The target was the Trm112p-like protein from Eutetramitia.

Target sequence: MRLLVHNMMCCLKCESFPLKIEATEVENEEQDENKEFILNVLQRIDYDALKSAASNLSIEGLPESLPENVGENEAAMKSLHKLLLELQVRNGELVCTNPSCGRRYPIKDRIPNMVLRDDEVSELKK

Starting minibinder sequence: GNSLRSKIYDALFLLIILTIGEVPYSSKAQNFFYIAASFFKRKYGITIEEFLELFKEFLENKDFDEEKRKIAEEAIELLEKILNQ

In silico complex, binder last:
Amino acid sequence: MRLLVHNMMCCLKCESFPLKIEATEVENEEQDENKEFILNVLQRIDYDALKSAASNLSIEGLPESLPENVGENEAAMKSLHKLLLELQVRNGELVCTNPSCGRRYPIKDRIPNMVLRDDEVSELKK
Amino acid sequence: GNSLRSKIYDALFLLIILTIGEVPYSSKAQNFFYIAASFFKRKYGITIEEFLELFKEFLENKDFDEEKRKIAEEAIELLEKILNQ
Repeated sequence: MRLLVHNMMCCLKCESFPLKIEATEVENEEQDENKEFILNVLQRIDYDALKSAASNLSIEGLPESLPENVGENEAAMKSLHKLLLELQVRNGELVCTNPSCGRRYPIKDRIPNMVLRDDEVSELKK
Repeated sequence: GNSLRSKIYDALFLLIILTIGEVPYSSKAQNFFYIAASFFKRKYGITIEEFLELFKEFLENKDFDEEKRKIAEEAIELLEKILNQ
């Protein structure tokens, strides 16, 4: 699972966001630098959720906030490159943090499984 | 401001590029659709039926490789069966 995908997911039962990442296996896949892509993506994501994901994975180096000139900060851009382009959560779970829900969604072979059982599909129709 | 439709199209393009290219089979196409539907419901307050119509429009207007397009079309078909039951 890429953290960009994580940033787009909420609990399908209660809409809590973000989901907590409980990783059992994490990978780093080397990617060429793509500053333009990173800056474009940063305009569309929830940065607090990205920081939450980084915390769940014990990854440091993210700035507290994103200034407009973040592209001039080499250390921040290097951390964002690793988190957005290279990091894969291979195995683990996504956990709803709503205490009255606690729904879990497995991550297997880099793919989060959000498929609902037939008895749960009504949550999508609401 | 920017139209809701334009924002949905930009987000769909990124999601498809980042996820469908790594999903080899139709059972994972349904998973992609649930991820996308949950995001658009949260972000834009649209129903799954509204999302399905916007997603169909998006596929008509974008040039994808055949594999990505096939996965997306299978996701639509499966969801339509679920919604009609």

Every structure and binding outcome described here came from prediction rather than measurement.

The first trial changed the binder's Glu22 to Gln in helix 1 and Phe39 to Leu in helix 2. The variant was inferior by the score to the starting design, which remained the reference, the best design so far. A negative charge and an aromatic ring had been removed, but neither design could be placed reliably on the target, so no contact could be blamed.

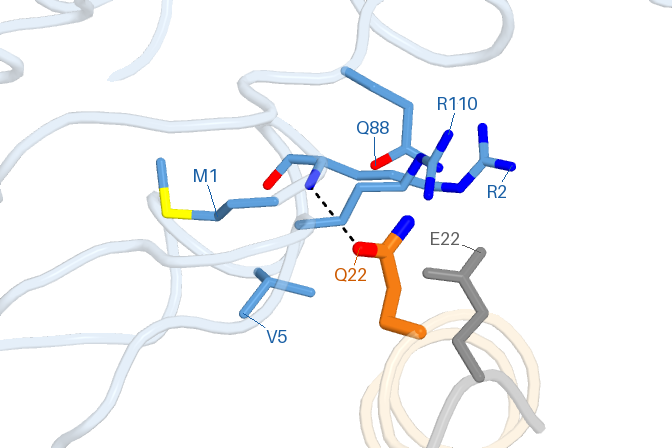
Glu22 to Gln near target Arg2, Gln88 and Arg110, with the old side chain gray, the new one orange and target residues blue. Throughout, dashed lines are the polar contacts of just the one model drawn; some don't hold up in repeat predictions, and the text doesn't count them.

Trial 2 combined Asp10 to Ala in helix 1 with Phe40 to Met in helix 2. The score was essentially unchanged, and the reference was kept. Dropping a carboxylate and exchanging a ring for a flexible side chain left the binding mode unresolved.

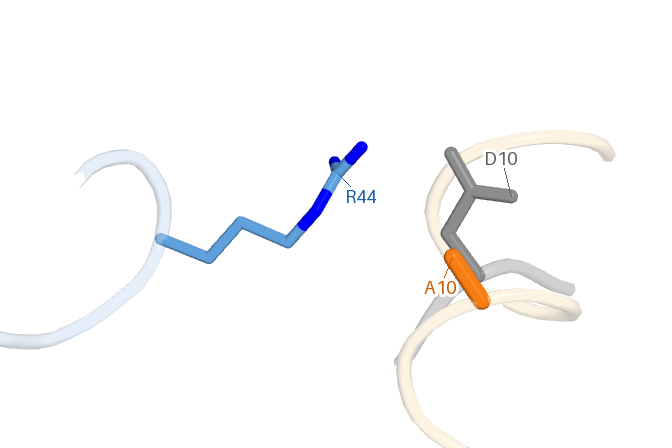
Asp10 to Ala, shown with target Arg44.

In trial 3, Glu22 to Asp and Phe39 to Gln were expected to hurt. One shortened an acidic side chain and the other made a hydrophobic position polar. With the placement still uncertain, their effects could not be traced.

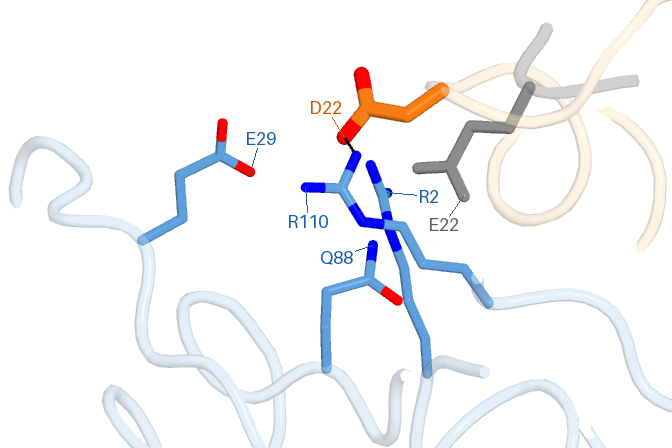
Glu22 to Asp, with target Arg2, Glu29, Gln88 and Arg110.

Trial 4 made Asp10 to Gln, Tyr34 to Met and Lys41 to Tyr, and the modelled interaction got weaker. Helix 1 had lost a charge, while helix 2 had lost a charge and an aromatic ring and gained a ring elsewhere. No trustworthy complex emerged.

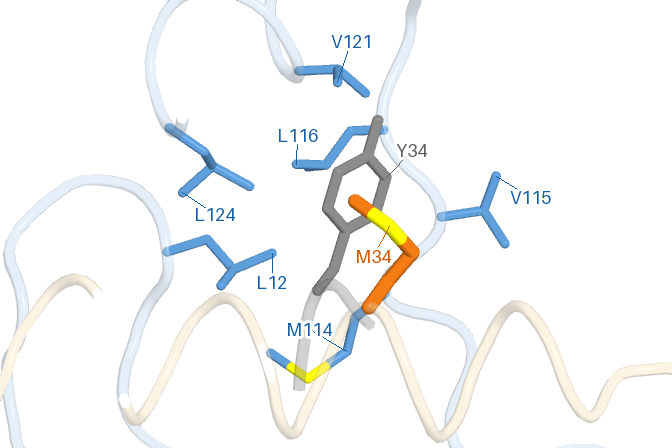
Tyr34 to Met beside target Leu12, Met114, Leu116 and Leu124.

Asp10 to Gln returned in trial 5, with Glu22 to Ser and, in helix 2, Ser27 to Asn. This variant was also inferior by the score. Neutralizing two acids on helix 1 had not produced a defined interface.

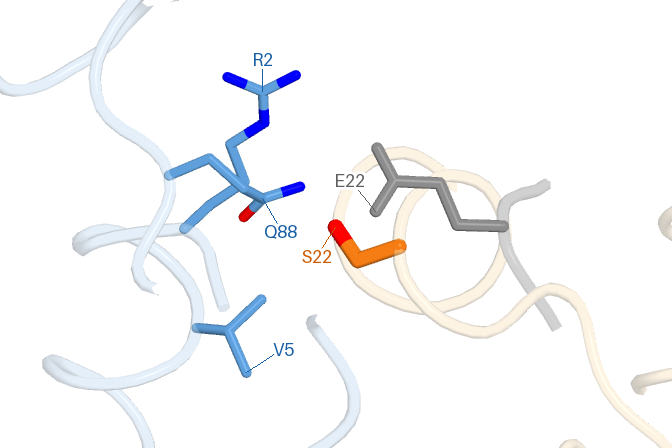
Glu22 to Ser, with target Arg2, Val5 and Gln88.

Trial 6 introduced Leu14 to His in helix 1, Ile35 to Pro in helix 2 and Leu83 to Gln in helix 4. Together they were expected to hurt. All removed aliphatic side chains, and proline tends to break helices, although the uncertain model could not confirm either explanation.

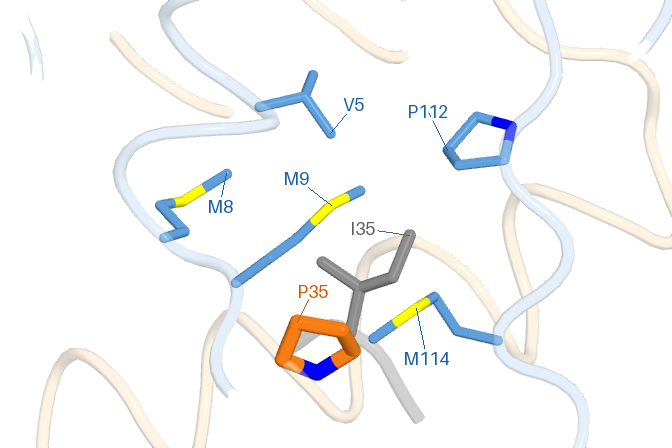
Ile35 to Pro near target Val5, Met8, Met9, Pro112 and Met114.

Trial 7 remade part of helix 2 through Ser38 to Trp, Phe39 to Val and Arg42 to Tyr. The modelled interaction weakened. The added aromatic bulk did not settle the binder at any dependable site.

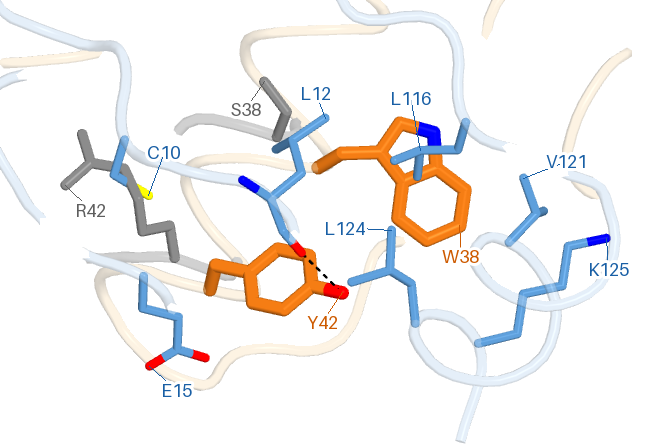
Arg42 to Tyr and Ser38 to Trp near target Cys10, Leu12, Glu15 and Leu124, with the old binder laid onto the new pose.

Trial 8 tested Glu22 to Arg, Ser27 to Gln and Lys41 to Gln, and proved inferior by the score. Position 22 had now been reversed in charge, but again there were no reliable contacts to interpret. The starting design was still the reference.

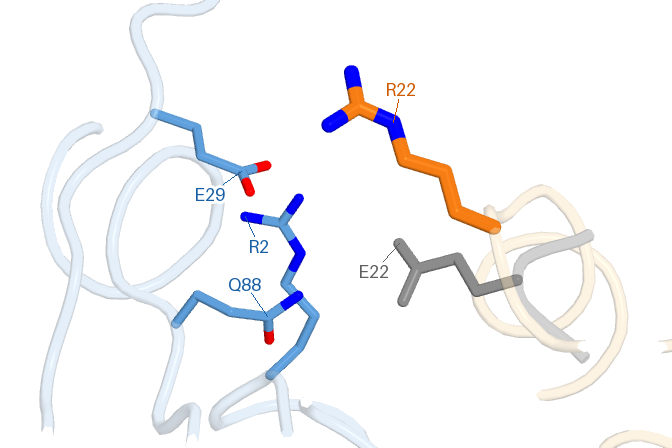
Glu22 to Arg, with target Arg2, Glu29 and Gln88.

Trial 9 paired Ala11 to Asp in helix 1 with Lys28 to Thr in helix 2. The modelled interaction became far stronger, and the variant became the reference. The binder now adopted a credible pose, in which Asp11 formed a salt bridge with Arg44 on a target helix, something alanine could not do. Thr28 only grazed Ile111 in a target loop. The salt bridge plausibly anchored helix 1, though removing a long, charged lysine near a hydrophobic residue might also have mattered. The substitutions were not tested apart.

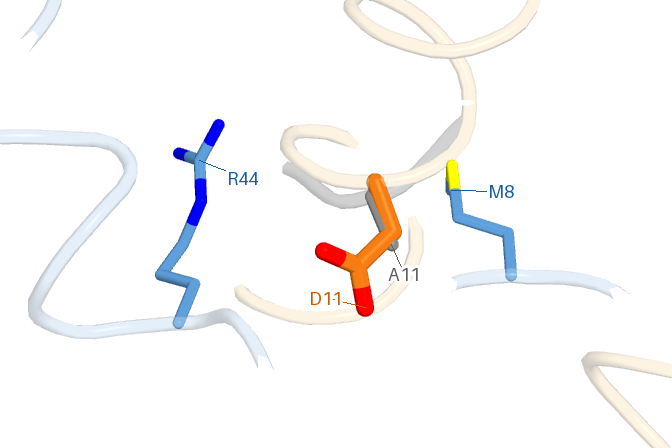
Ala11 to Asp, with target Met8 and Arg44.

Trial 10 added Ser6 to Arg in helix 1, and Leu79 to Gly and Ile82 to Val in helix 4. The result was far superior by the score, and all three were carried forward. Positions 6 and 79 made no consistent contact with the target before or after. Ile82 had rested against target Val121; the smaller Val82 kept that contact, also packed against target Lys125 and made a backbone hydrogen bond with it. Elsewhere, binder Tyr25 reached target Ile111, binder Ala37 met target Leu124, and binder Gln85 hydrogen-bonded to target Asp118. Smaller side chains in helix 4 may have let the binder sit closer to the target's C-terminal end, but no single substitution could be credited.

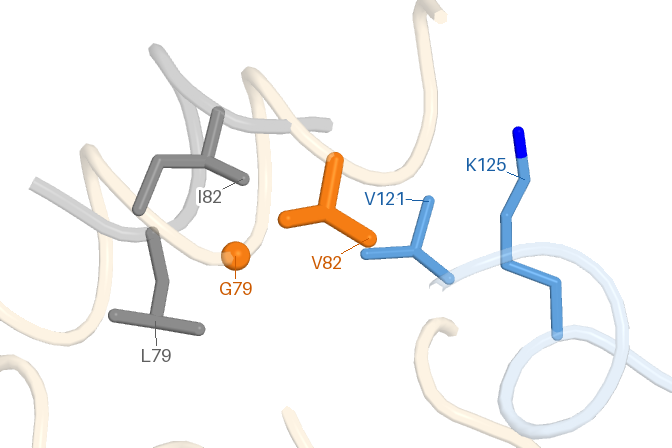
Ile82 to Val and Leu79 to Gly, with target Val121 and Lys125.

Trial 11 made Asp10 to Met, Arg42 to Lys and, in helix 3, Ile48 to Tyr. These were expected to hurt greatly and were discarded. Met10 still lay against target Arg44 but lacked the backbone hydrogen bond seen with aspartate. Lys42 preserved the packing on target Cys10 and Phe17 and added a hydrogen bond to the backbone of target Glu15. Ile48 had touched target Leu124 and Lys125, whereas Tyr48 touched only Leu124. The Ala37 and Gln85 contacts gained in trial 10 also disappeared, suggesting that the larger ring might have disturbed the fit at this end.

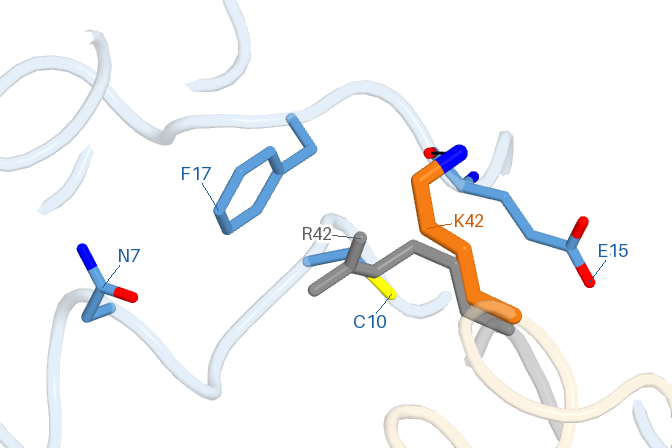
Arg42 to Lys among target Asn7, Cys10, Glu15 and Phe17.

With Asp10 to Glu, Glu22 to Asp and Lys43 to Glu in trial 12, the modelled interaction got weaker, so the reference stood. Glu10 exchanged packing and a backbone hydrogen bond for a salt bridge with target Arg44. Asp22 kept glutamate's packing and salt bridge with target Arg2 and gained a hydrogen bond to target Gln88, but lay close to the similarly charged target Glu29. In helix 2, Lys43 had hydrogen-bonded to the backbone of target Arg44, which a carboxylate could not do in the same way, and Glu43 made no lasting contact. Binder Val82 also lost its packing on target Lys125. These costs apparently outweighed the new polar bonds.

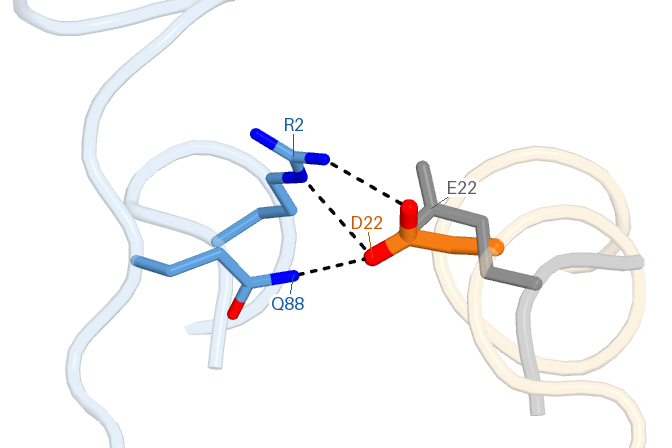
Glu22 to Asp, with target Arg2 and Gln88.

Trial 13, Leu14 to Glu with Tyr34 to Ile, was far inferior by the score. Leu14 had packed against target Phe37 and Val41, a nonpolar surface poorly suited to a charge, and Glu14 no longer engaged the target. Tyr34 had spanned target Leu12, Met114, Val115, Leu116 and Leu124, while the shorter isoleucine missed Val115 and Leu124. Farther along helix 1, Leu18 lost target Leu4 and Val5, and Glu22 stopped packing on target Arg2. Both substitutions thinned the hydrophobic interface, so either could have driven the decline.

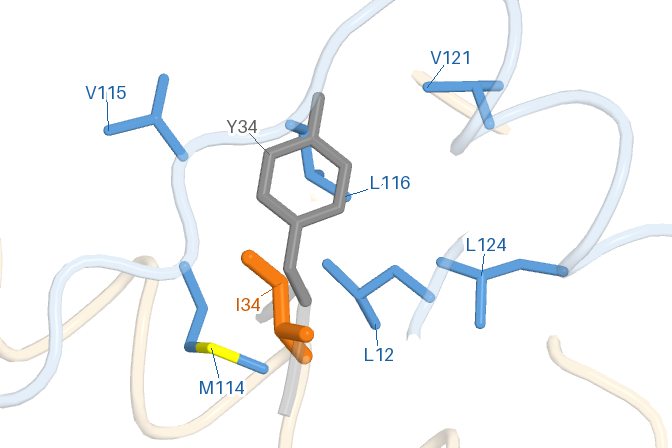
Tyr34 to Ile, with target Leu12, Met114, Val115, Leu116, Val121 and Leu124.

Trial 14 reversed two neighboring charges in helix 2, Arg42 to Glu and Lys43 to Asp. The modelled interaction became much weaker, and the binder no longer had a well-defined position. In the reference, Arg42 lay against target Cys10 and Phe17, and Lys43 bonded to the backbone of target Arg44. Shorter, acidic side chains were probably ill suited to both roles, and repulsion from target Glu15 may have contributed.

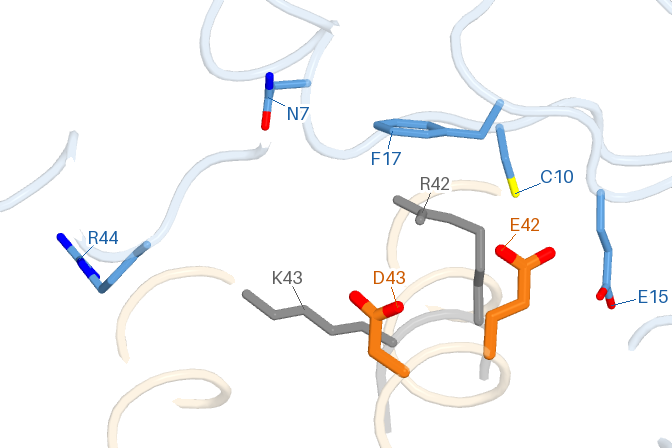
Arg42 to Glu and Lys43 to Asp near target Cys10, Glu15, Phe17 and Arg44, with the variant laid onto the earlier design's pose.

In trial 15, Leu15 to Ile in helix 1 and Val82 to Ala were expected to hurt substantially. Ile15 packed on target Met8 as leucine had. Ala82 retained the backbone hydrogen bond with target Lys125 but no longer packed against it or Val121. Binder Ile48 also lost Lys125, and binder Ala37 lost target Leu124. Alanine seemed too small to support this region, although a cost from the β-branched isoleucine in helix 1 could not be excluded.

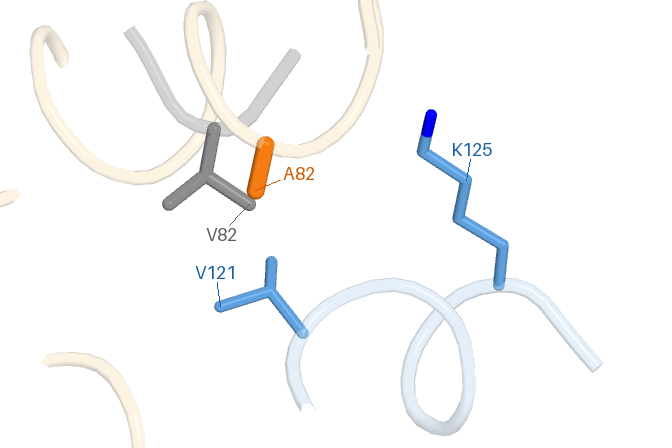
Val82 to Ala, with target Val121 and Lys125.

Trial 16 combined Phe39 to Leu with Gln85 to Lys at the binder's C terminus. It was far inferior by the score, and the trial 10 design remained the reference. Leu39 still touched target Met8. Lys85 replaced glutamine's packing and hydrogen bond at target Asp118 with a salt bridge and kept the backbone hydrogen bond with target Lys125, while binder Ala37 lost target Leu124. These modest changes did not readily explain so large a drop. Leucine may have covered Met8 less well than the ring, an idea consistent with trials 1, 3 and 7 but never isolated.

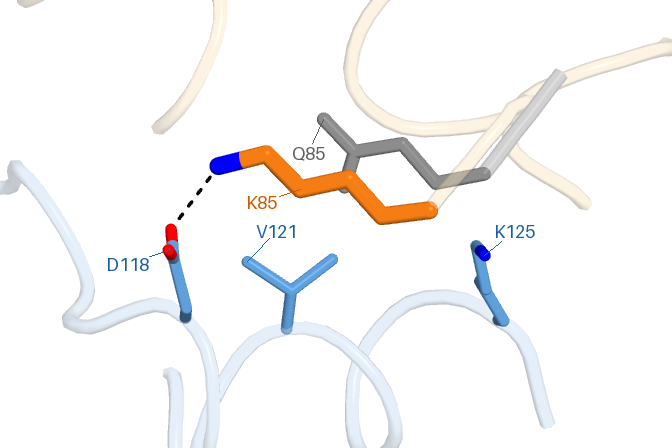
Gln85 to Lys, with target Asp118, Val121 and Lys125.

Trial 17 made Lys7 to Glu in helix 1 and Asn31 to Thr in helix 2. The modelled interaction got stronger, and this variant became the reference. Neither residue at position 7 contacted the target consistently. Asn31 had packed on target Pro112 and hydrogen-bonded to the backbone of target Met114. Thr31 packed on Ile111, Pro112 and Met114, with its hydrogen bond now directed to the Pro112 backbone. Binder Val23 gained target Arg110 and Thr28 settled against Ile111, although Tyr25 lost Ile111 and Gln85 lost target Asp118. Threonine's methyl and hydroxyl groups plausibly suited a loop offering both nonpolar side chains and exposed backbone. A longer-range electrostatic contribution from Glu7 also remained possible.

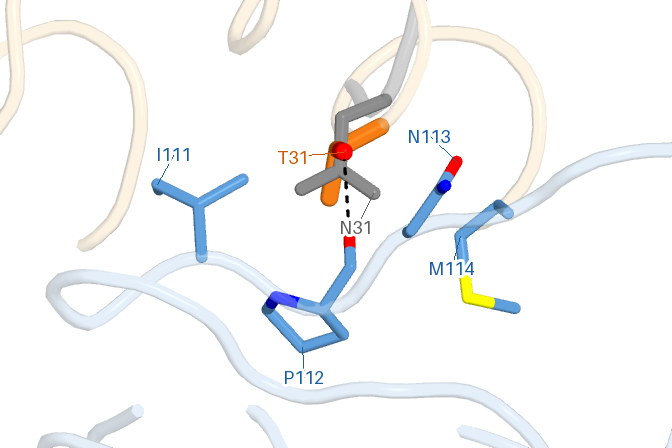
Asn31 to Thr beside target Ile111, Pro112, Asn113 and Met114.

Trial 18 tested Leu18 to Ser, Ser27 to Glu and, in helix 4, Lys68 to Thr. The score hardly moved, and the substitutions were not kept. Leu18 had covered target Arg2, Leu4 and Val5, while serine reached only Arg2. Glu27 touched target Ile111, which serine had not, as Thr28 lost it; position 68 stayed out of contact. Binder Glu7 gained a salt bridge and a backbone hydrogen bond with target Arg44, although binder Lys43 now lay near that same positive charge. Gains and losses may have cancelled.

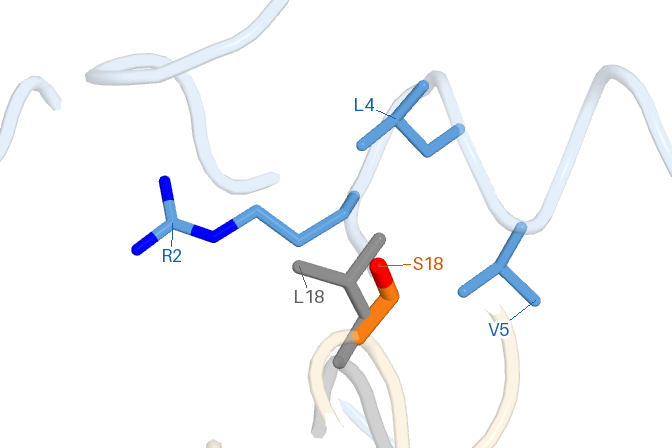
Leu18 to Ser, with target Arg2, Leu4 and Val5.

The best design overall was that of trial 17. It carried Ser6 to Arg, Lys7 to Glu, Ala11 to Asp, Lys28 to Thr, Asn31 to Thr, Leu79 to Gly and Ile82 to Val. It was far superior to the start by the score, and its interface was predicted with confidence.

Final sequence: GNSLRREIYDDLFLLIILTIGEVPYSSTAQTFFYIAASFFKRKYGITIEEFLELFKEFLENKDFDEEKRKIAEEAIELGEKVLNQ

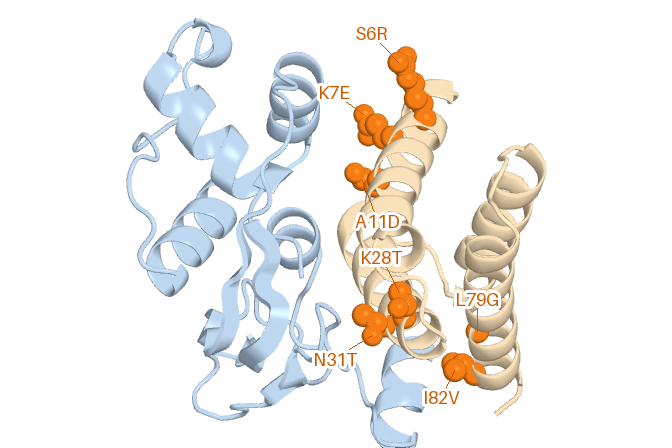
The whole final complex, with the target pale blue, the binder pale orange and side chains that differ from the start as orange spheres.

The predictions favored a hydrophobic interface flanked by complementary charges. On binder helix 1, the acidic Asp11 and Glu22 paired with target Arg44 and Arg2. Between them, Leu14, Leu15 and Leu18 covered target Phe37, Met8, Val5 and Leu4. On helix 2, the preferred residues were a small, partly polar Thr31 against the target loop from Ile111 to Met114, a large aromatic Tyr34 across target Met114, Leu116 and Leu124, and hydrophobic Ile35 and Phe39 against target Met9 and Met8. The long side chain of Arg42 reached target Phe17. Medium-sized aliphatic residues, Ile48 and Val82, suited the target's Val121, Leu124 and Lys125.

Because every trial combined substitutions, the cautions were also inferences. The predictions disfavored variants with a charge at binder position 14, acids at 42 and 43, smaller side chains at 34 and 39, a bulky ring at 48 or alanine at 82. They also suggested that a new salt bridge or hydrogen bond was not worth pursuing at the expense of existing packing.